# A nanobody against the Rv3235 family protein of Bifidobacterium angulatum

The starting design was a 122-residue nanobody modelled against an Rv3235 family protein from Bifidobacterium angulatum, possibly just one domain of it. All structures and binding effects here were computed, and experiments might show otherwise.

Target sequence: MPYHVVKISPEHLDKAHCHAMAVAACRMGILTMDVIRGKLSANGLRRAASAKVIERLQRLAFIIETRMSRDDEYKARLKYPPVMPHWLSGTFISQTCLEMCMQLSIGREIYWSNLRFEQIGCRWVCTFADIG

Starting nanobody: QVQLVESGGGLVQAGGSLRLSCAASGSISNIRSVGWYRQAPGKQRELVAVIISNGNTGYADSVEGRSTISSDNAKNTVYLQLSSLKPEDTAVYYCNALQPPPGSRFRMREYWGQGTQVTVSS

Residues are numbered sequentially along each chain, not by an antibody scheme. Binder S33 in CDR1, L47 in the framework, and V50 and I52 in CDR2 gathered around target W87, with W112 and V6 alongside. Binder N56 hydrogen-bonded to target T91. In CDR3, binder M108 paired backbone to backbone with target I110, L98 lay on the same sheet, F106 reached target I64, L78, Y111 and I131, and R107 formed a salt bridge with target E109.

## CDR3 and the target sheet

Step 1, L98→Y/M108→E, was predicted to diminish binding. Binder L98 had rested on target Q103, I110 and W112, and M108 on I110, Y111 and W112. The variant had no reliable pose, but a bulkier ring and a charge plausibly suited this largely nonpolar surface poorly.

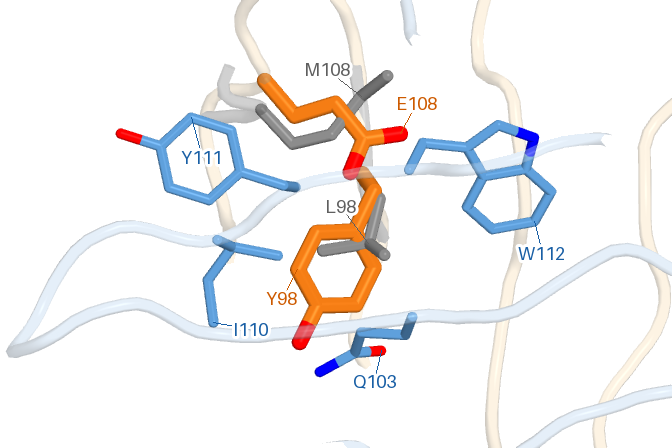
L98→Y/M108→E overlaid on the earlier pose, with old side chains gray, new ones orange, and target Q103, I110, Y111 and W112 blue. These views use one predicted model apiece and draw its polar contacts as dashes; a bond that most other predictions lack is treated as absent in the text.

Step 2, F106→N/E110→W, gave a poorer predicted binder, which the model could not place confidently. Binder E110 had only grazed target Q103 and I110, whereas F106 had filled a hydrophobic patch. Putting a small polar amide on that patch was the likelier cost.

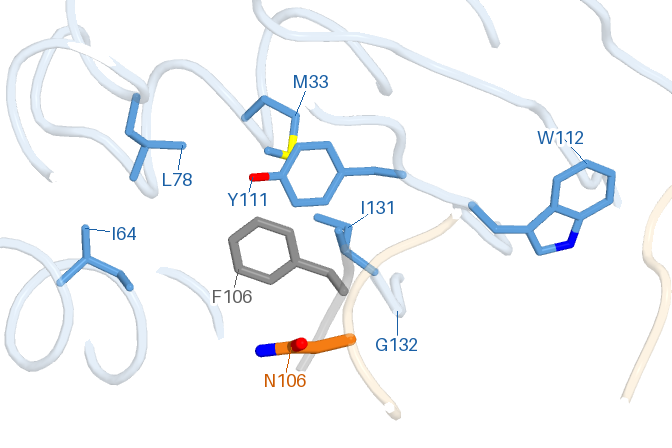
F106→N beside target I64, L78, Y111 and I131.

With R32→N/R105→S, step 3 was predicted to bind far worse. Binder R32 had brushed target W112 and G132, while R105 made a backbone hydrogen bond to G132 and sat near the like-charged target R56. Removing that possible repulsion did not rescue the pair, and with no dependable pose the loss remained unexplained.

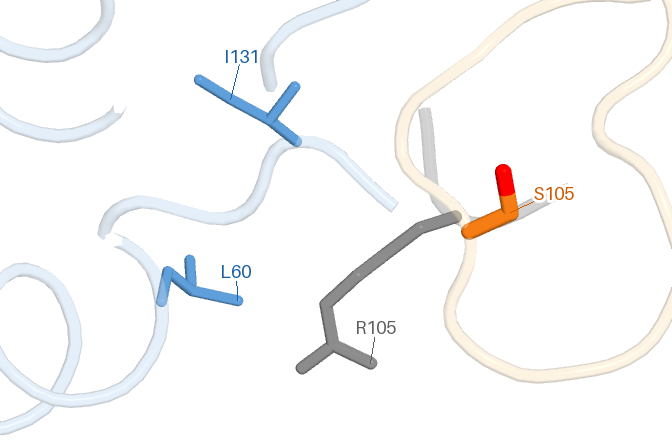
R105→S near target L60 and I131.

## CDR2 and the CDR3 loop

Step 4, V50→I/T57→R/Y59→V, was predicted to boost binding greatly and became the best design so far. Binder I50 kept valine's contacts with target V6 and W87. R57 lightly touched target V6 and K7, where threonine had made no steady contact, and V59 lost tyrosine's faint contact with V6. Binder I52 gained target V6 and N56 gained a hydrogen bond to the target G90 backbone, though S33 left W87. CDR2 may have settled better as a whole, but no single substitution could be credited.

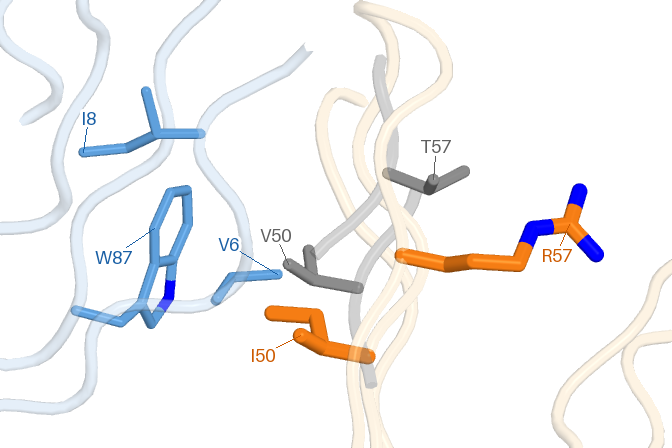
V50→I and T57→R with target V6, I8 and W87.

N56→E/R57→L/R105→Y made step 5 much less likely to bind, by the model, and left its placement uncertain. Binder N56 had leaned on target K7 and hydrogen-bonded to S89 and the G90 backbone. Glutamate is longer and cannot donate hydrogen bonds as an amide does, so it may have broken this network. The lightly engaged R57 and the backbone-bonded R105 changed too.

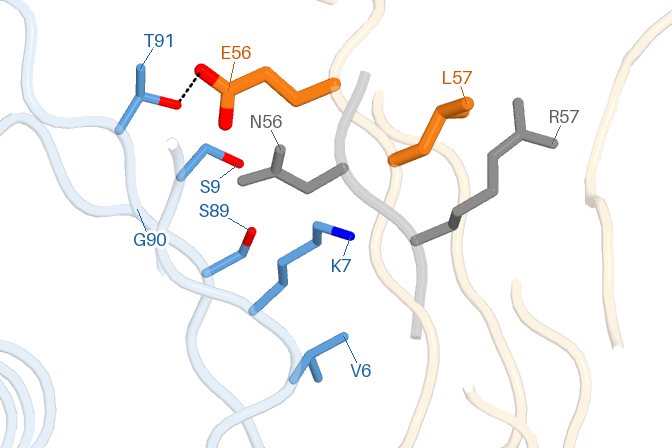
N56→E and R57→L among target V6, K7, S9, S89, G90 and T91.

Step 6, I50→V/R107→A, was predicted to bind better, and both substitutions were carried forward. Binder V50 still met target V6 and W87. A107 gave up the salt bridge to target E109 but lay against E109 and Y111, suggesting that the charge was dispensable. Binder S33 regained target W87, V59 gained a backbone hydrogen bond to target H4, F106 reached target L60, and R105 no longer sat close to target R56.

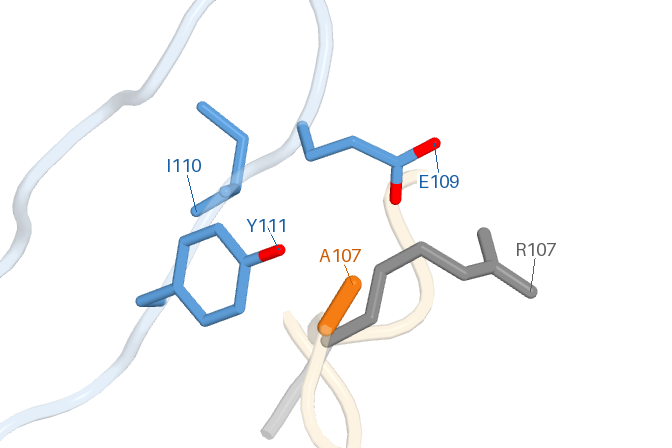
R107→A beside target E109, I110 and Y111.

Step 7, V50→I/G58→R, was a far poorer predicted binder without a trustworthy pose. Isoleucine at binder position 50 had already fitted against target V6 and W87, which pointed suspicion at position 58. Glycine there had just skimmed target V6, and a long, charged side chain may have lacked room.

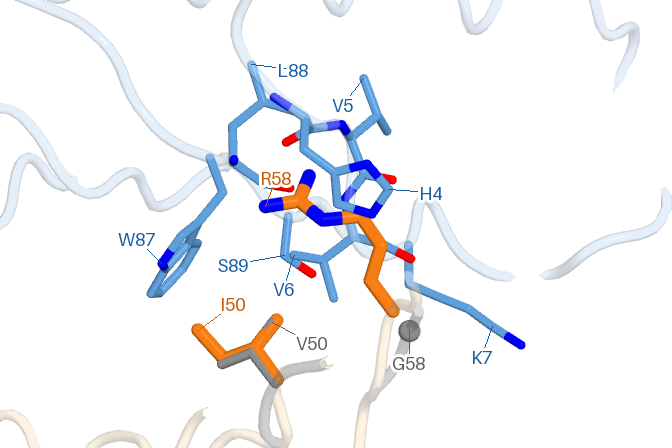
V50→I/G58→R overlaid on the earlier pose, near target H4, V6, K7 and W87.

In step 8, I52→V/F106→A/E110→N was predicted to diminish binding sharply, and no convincing complex emerged. Binder I52 had spanned target V6, W87 and W112, and F106 had covered L60, I64 and Y111. Shrinking both probably removed useful nonpolar surface, whereas binder E110 had scarcely engaged the target.

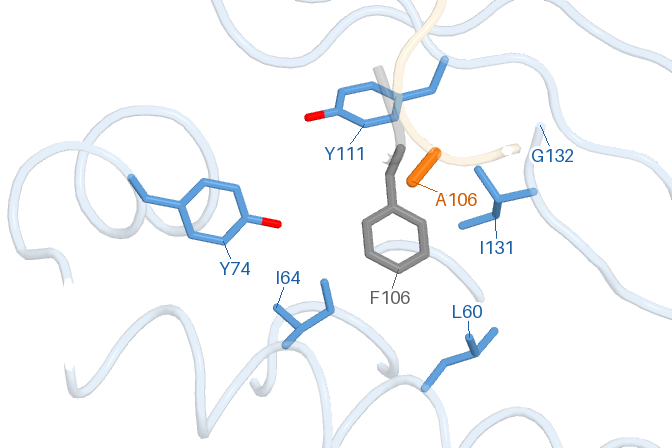
F106→A overlaid on the earlier pose, with target L60, I64, Y74, Y111 and I131.

Step 9, P101→E/R105→P, was predicted to bind much worse. Binder E101 lost proline's slight contact with target G132. P105 only brushed target I131 and G132, where arginine had been near the like-charged target R67. Binder A107 also lost target E109, and M108 lost G132. Removing one proline and adding another may have reshaped CDR3.

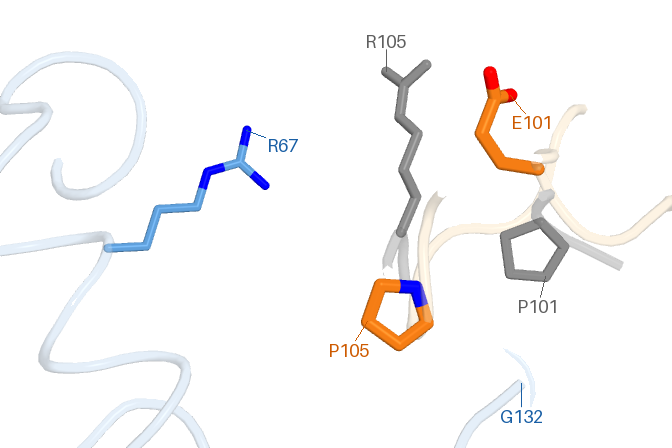
P101→E/R105→P with target R67 and G132.

## The hydrophobic contacts

I52→L/L98→T/F106→L left step 10 far less likely to bind, by the model, with no settled pose. All three binder positions had made hydrophobic contacts: I52 with target V6, W87 and W112, L98 with I110 and W112, and F106 with L60, I64 and Y111. Modest changes of shape and polarity may have added up.

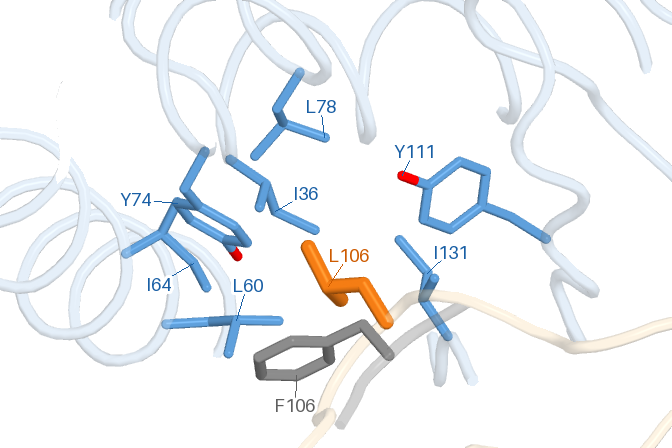
F106→L amid target I36, L60, I64, Y74, L78 and Y111.

Step 11, V50→I/R57→Y/L98→Q, was also a much poorer predicted binder, and it docked differently. Binder I50 moved from target V6 and W87 to F62 and I63, Y57 lay against target T66 and hydrogen-bonded to R70, and Q98 bonded to target R56 and R59. Replacing leucine with a polar side chain may have loosened the hold on target I110 and W112, and the new bonds did not compensate.

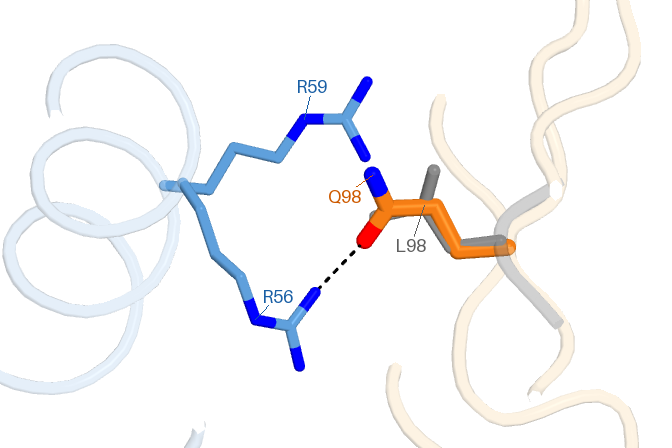
L98→Q with target R56 and R59, the old binder overlaid on the new pose.

Step 12, I52→M/G58→E/A107→F, was predicted to diminish binding heavily. It altered the binder's branched contact with target W87 and W112, put a charge beside target V6, and placed a large ring where alanine had met target E109 and Y111. Crowding was plausible, but the pose was too uncertain to tell.

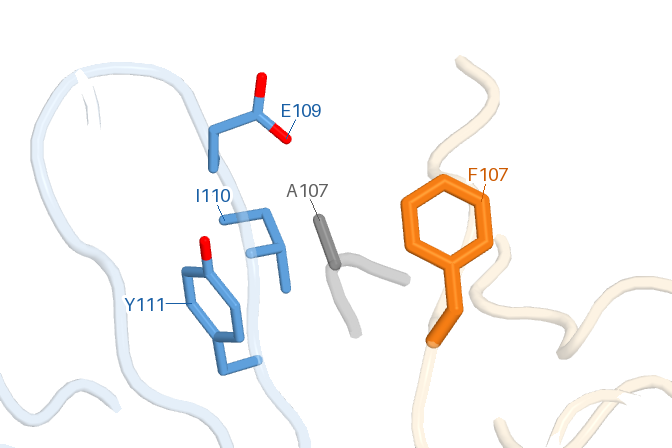
A107→F overlaid on the earlier pose, beside target E109, I110 and Y111.

## CDR1 and the target tryptophans

Step 13, S33→R/E110→P, was predicted to bind far worse, in a changed pose. Binder S33 had nestled against target W87 and W112, but R33 hydrogen-bonded to target S89 and T91 instead. Binder position 110, previously peripheral, now set its proline against the tryptophans. Arginine may have been too large for serine's place.

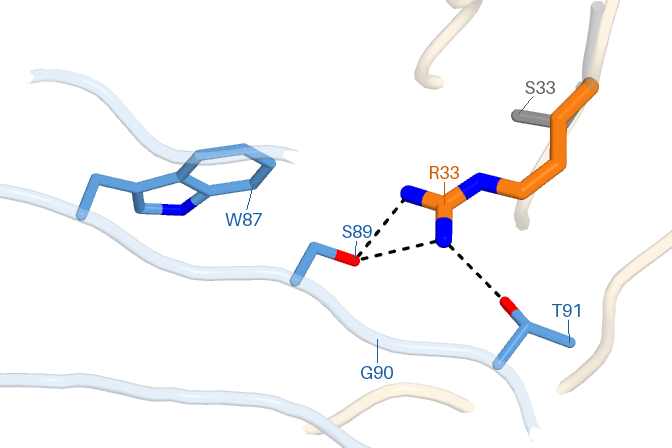
S33→R with target W87, S89, G90 and T91, the old binder overlaid on the new pose.

In step 14, S33→E/G58→Y left predicted binding about unchanged and was not kept. The nanobody shifted, with E33 leaving the tryptophans for salt bridges to target R56 and R59, and Y58 lying on target F62 and I63 rather than near V6. The tie therefore said little about how either substitution would fit the original site.

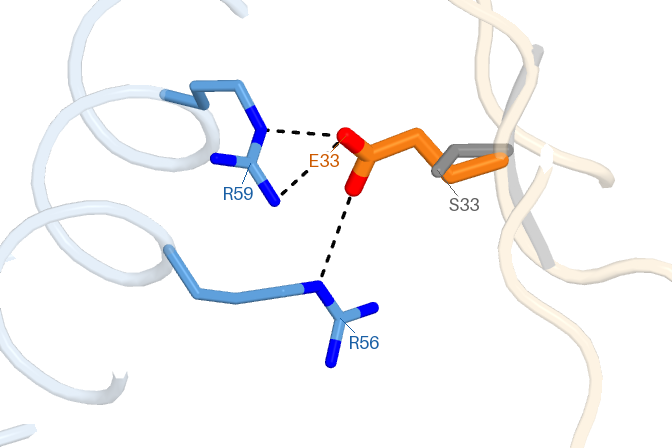
S33→E with target R56 and R59, the old binder overlaid on the new pose.

## The polar edge and neighboring loops

Step 15, R57→E/F106→I, was predicted to boost binding and became the best design so far. Binder R57 had hovered near target K7, a like charge, whereas E57 formed a salt bridge with it. I106 kept target I64 and Y111 and exchanged L60 for I131, while binder I52 gained target C101. Charge matching and a compact hydrophobic fit could each have helped.

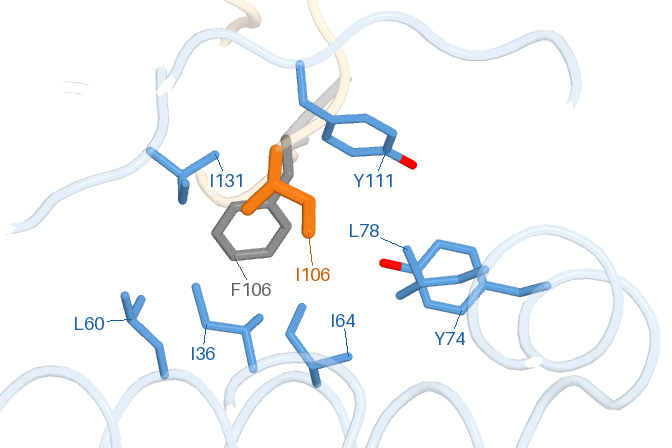
F106→I amid target I36, L60, I64, Y74, L78, Y111 and I131.

Step 16, N56→G/A107→G, gave a far poorer predicted binder. Binder N56 had hydrogen-bonded to target S9, S89, T91 and the G90 backbone, but glycine merely grazed S89. G107 kept only faint contacts with target I110, Y111 and G132. Binder R32 and V59 lost their hydrogen bonds to target G132 and H4, and I106 slid from target I131 to G132. Lost bonds and extra flexibility probably loosened the interface.

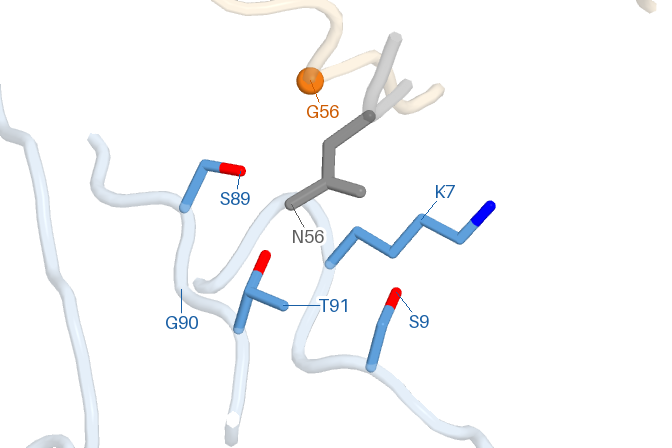
N56→G beside target K7, S9, S89, G90 and T91.

With S33→P/G58→E, step 17 was much less likely to bind, by the model, and could not be positioned reliably. Proline may have distorted the binder backbone facing target W87 and W112, or glutamate may have crowded target V6.

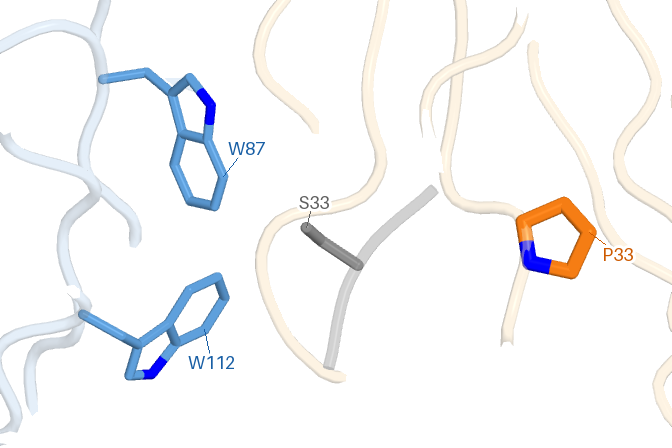
S33→P overlaid on the earlier pose, against target W87 and W112.

## What this target wants

The best design overall came from step 15 and carried T57→E/Y59→V/F106→I/R107→A relative to the start. It was predicted to bind far better than the starting design, with a confidently modelled interface.

Final nanobody: QVQLVESGGGLVQAGGSLRLSCAASGSISNIRSVGWYRQAPGKQRELVAVIISNGNEGVADSVEGRSTISSDNAKNTVYLQLSSLKPEDTAVYYCNALQPPPGSRIAMREYWGQGTQVTVSS

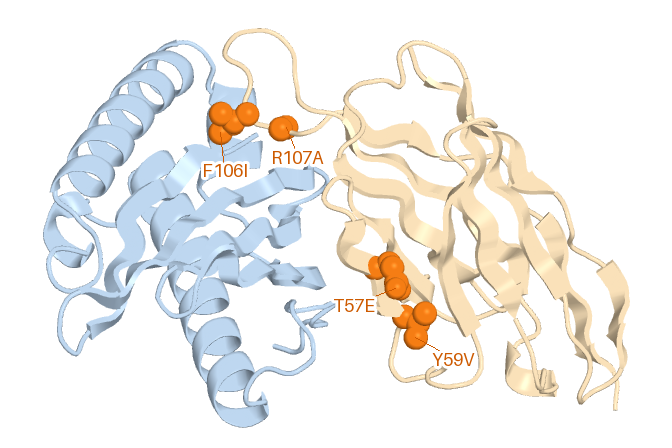
The final complex, with the target pale blue, the binder pale orange and side chains that differ from the start as orange spheres.

The predictions favored hydrophobic cover for the target sheet. Binder L47, V50 and I52 surrounded target W87, with small S33 beside both tryptophans. Binder L98 and M108 covered target I110 and W112, with M108 also pairing through its backbone. Position 106 suited isoleucine or phenylalanine against target I64 and Y111, and alanine sufficed at 107.

At the polar edge, they favored binder N56 for its hydrogen bonds around target S89 to T91, an acidic residue at 57 opposite target K7, and valine at 59, whose backbone bonded to target H4.

They argued against polar replacements at binder 98, 106 and 108, replacing I52, N56 or R105, and glycine or a large ring at 107. Changing S33 or G58 never improved predicted binding, and it either moved the nanobody or left its pose uncertain. Because every step combined substitutions, these preferences remained inferences rather than isolated effects.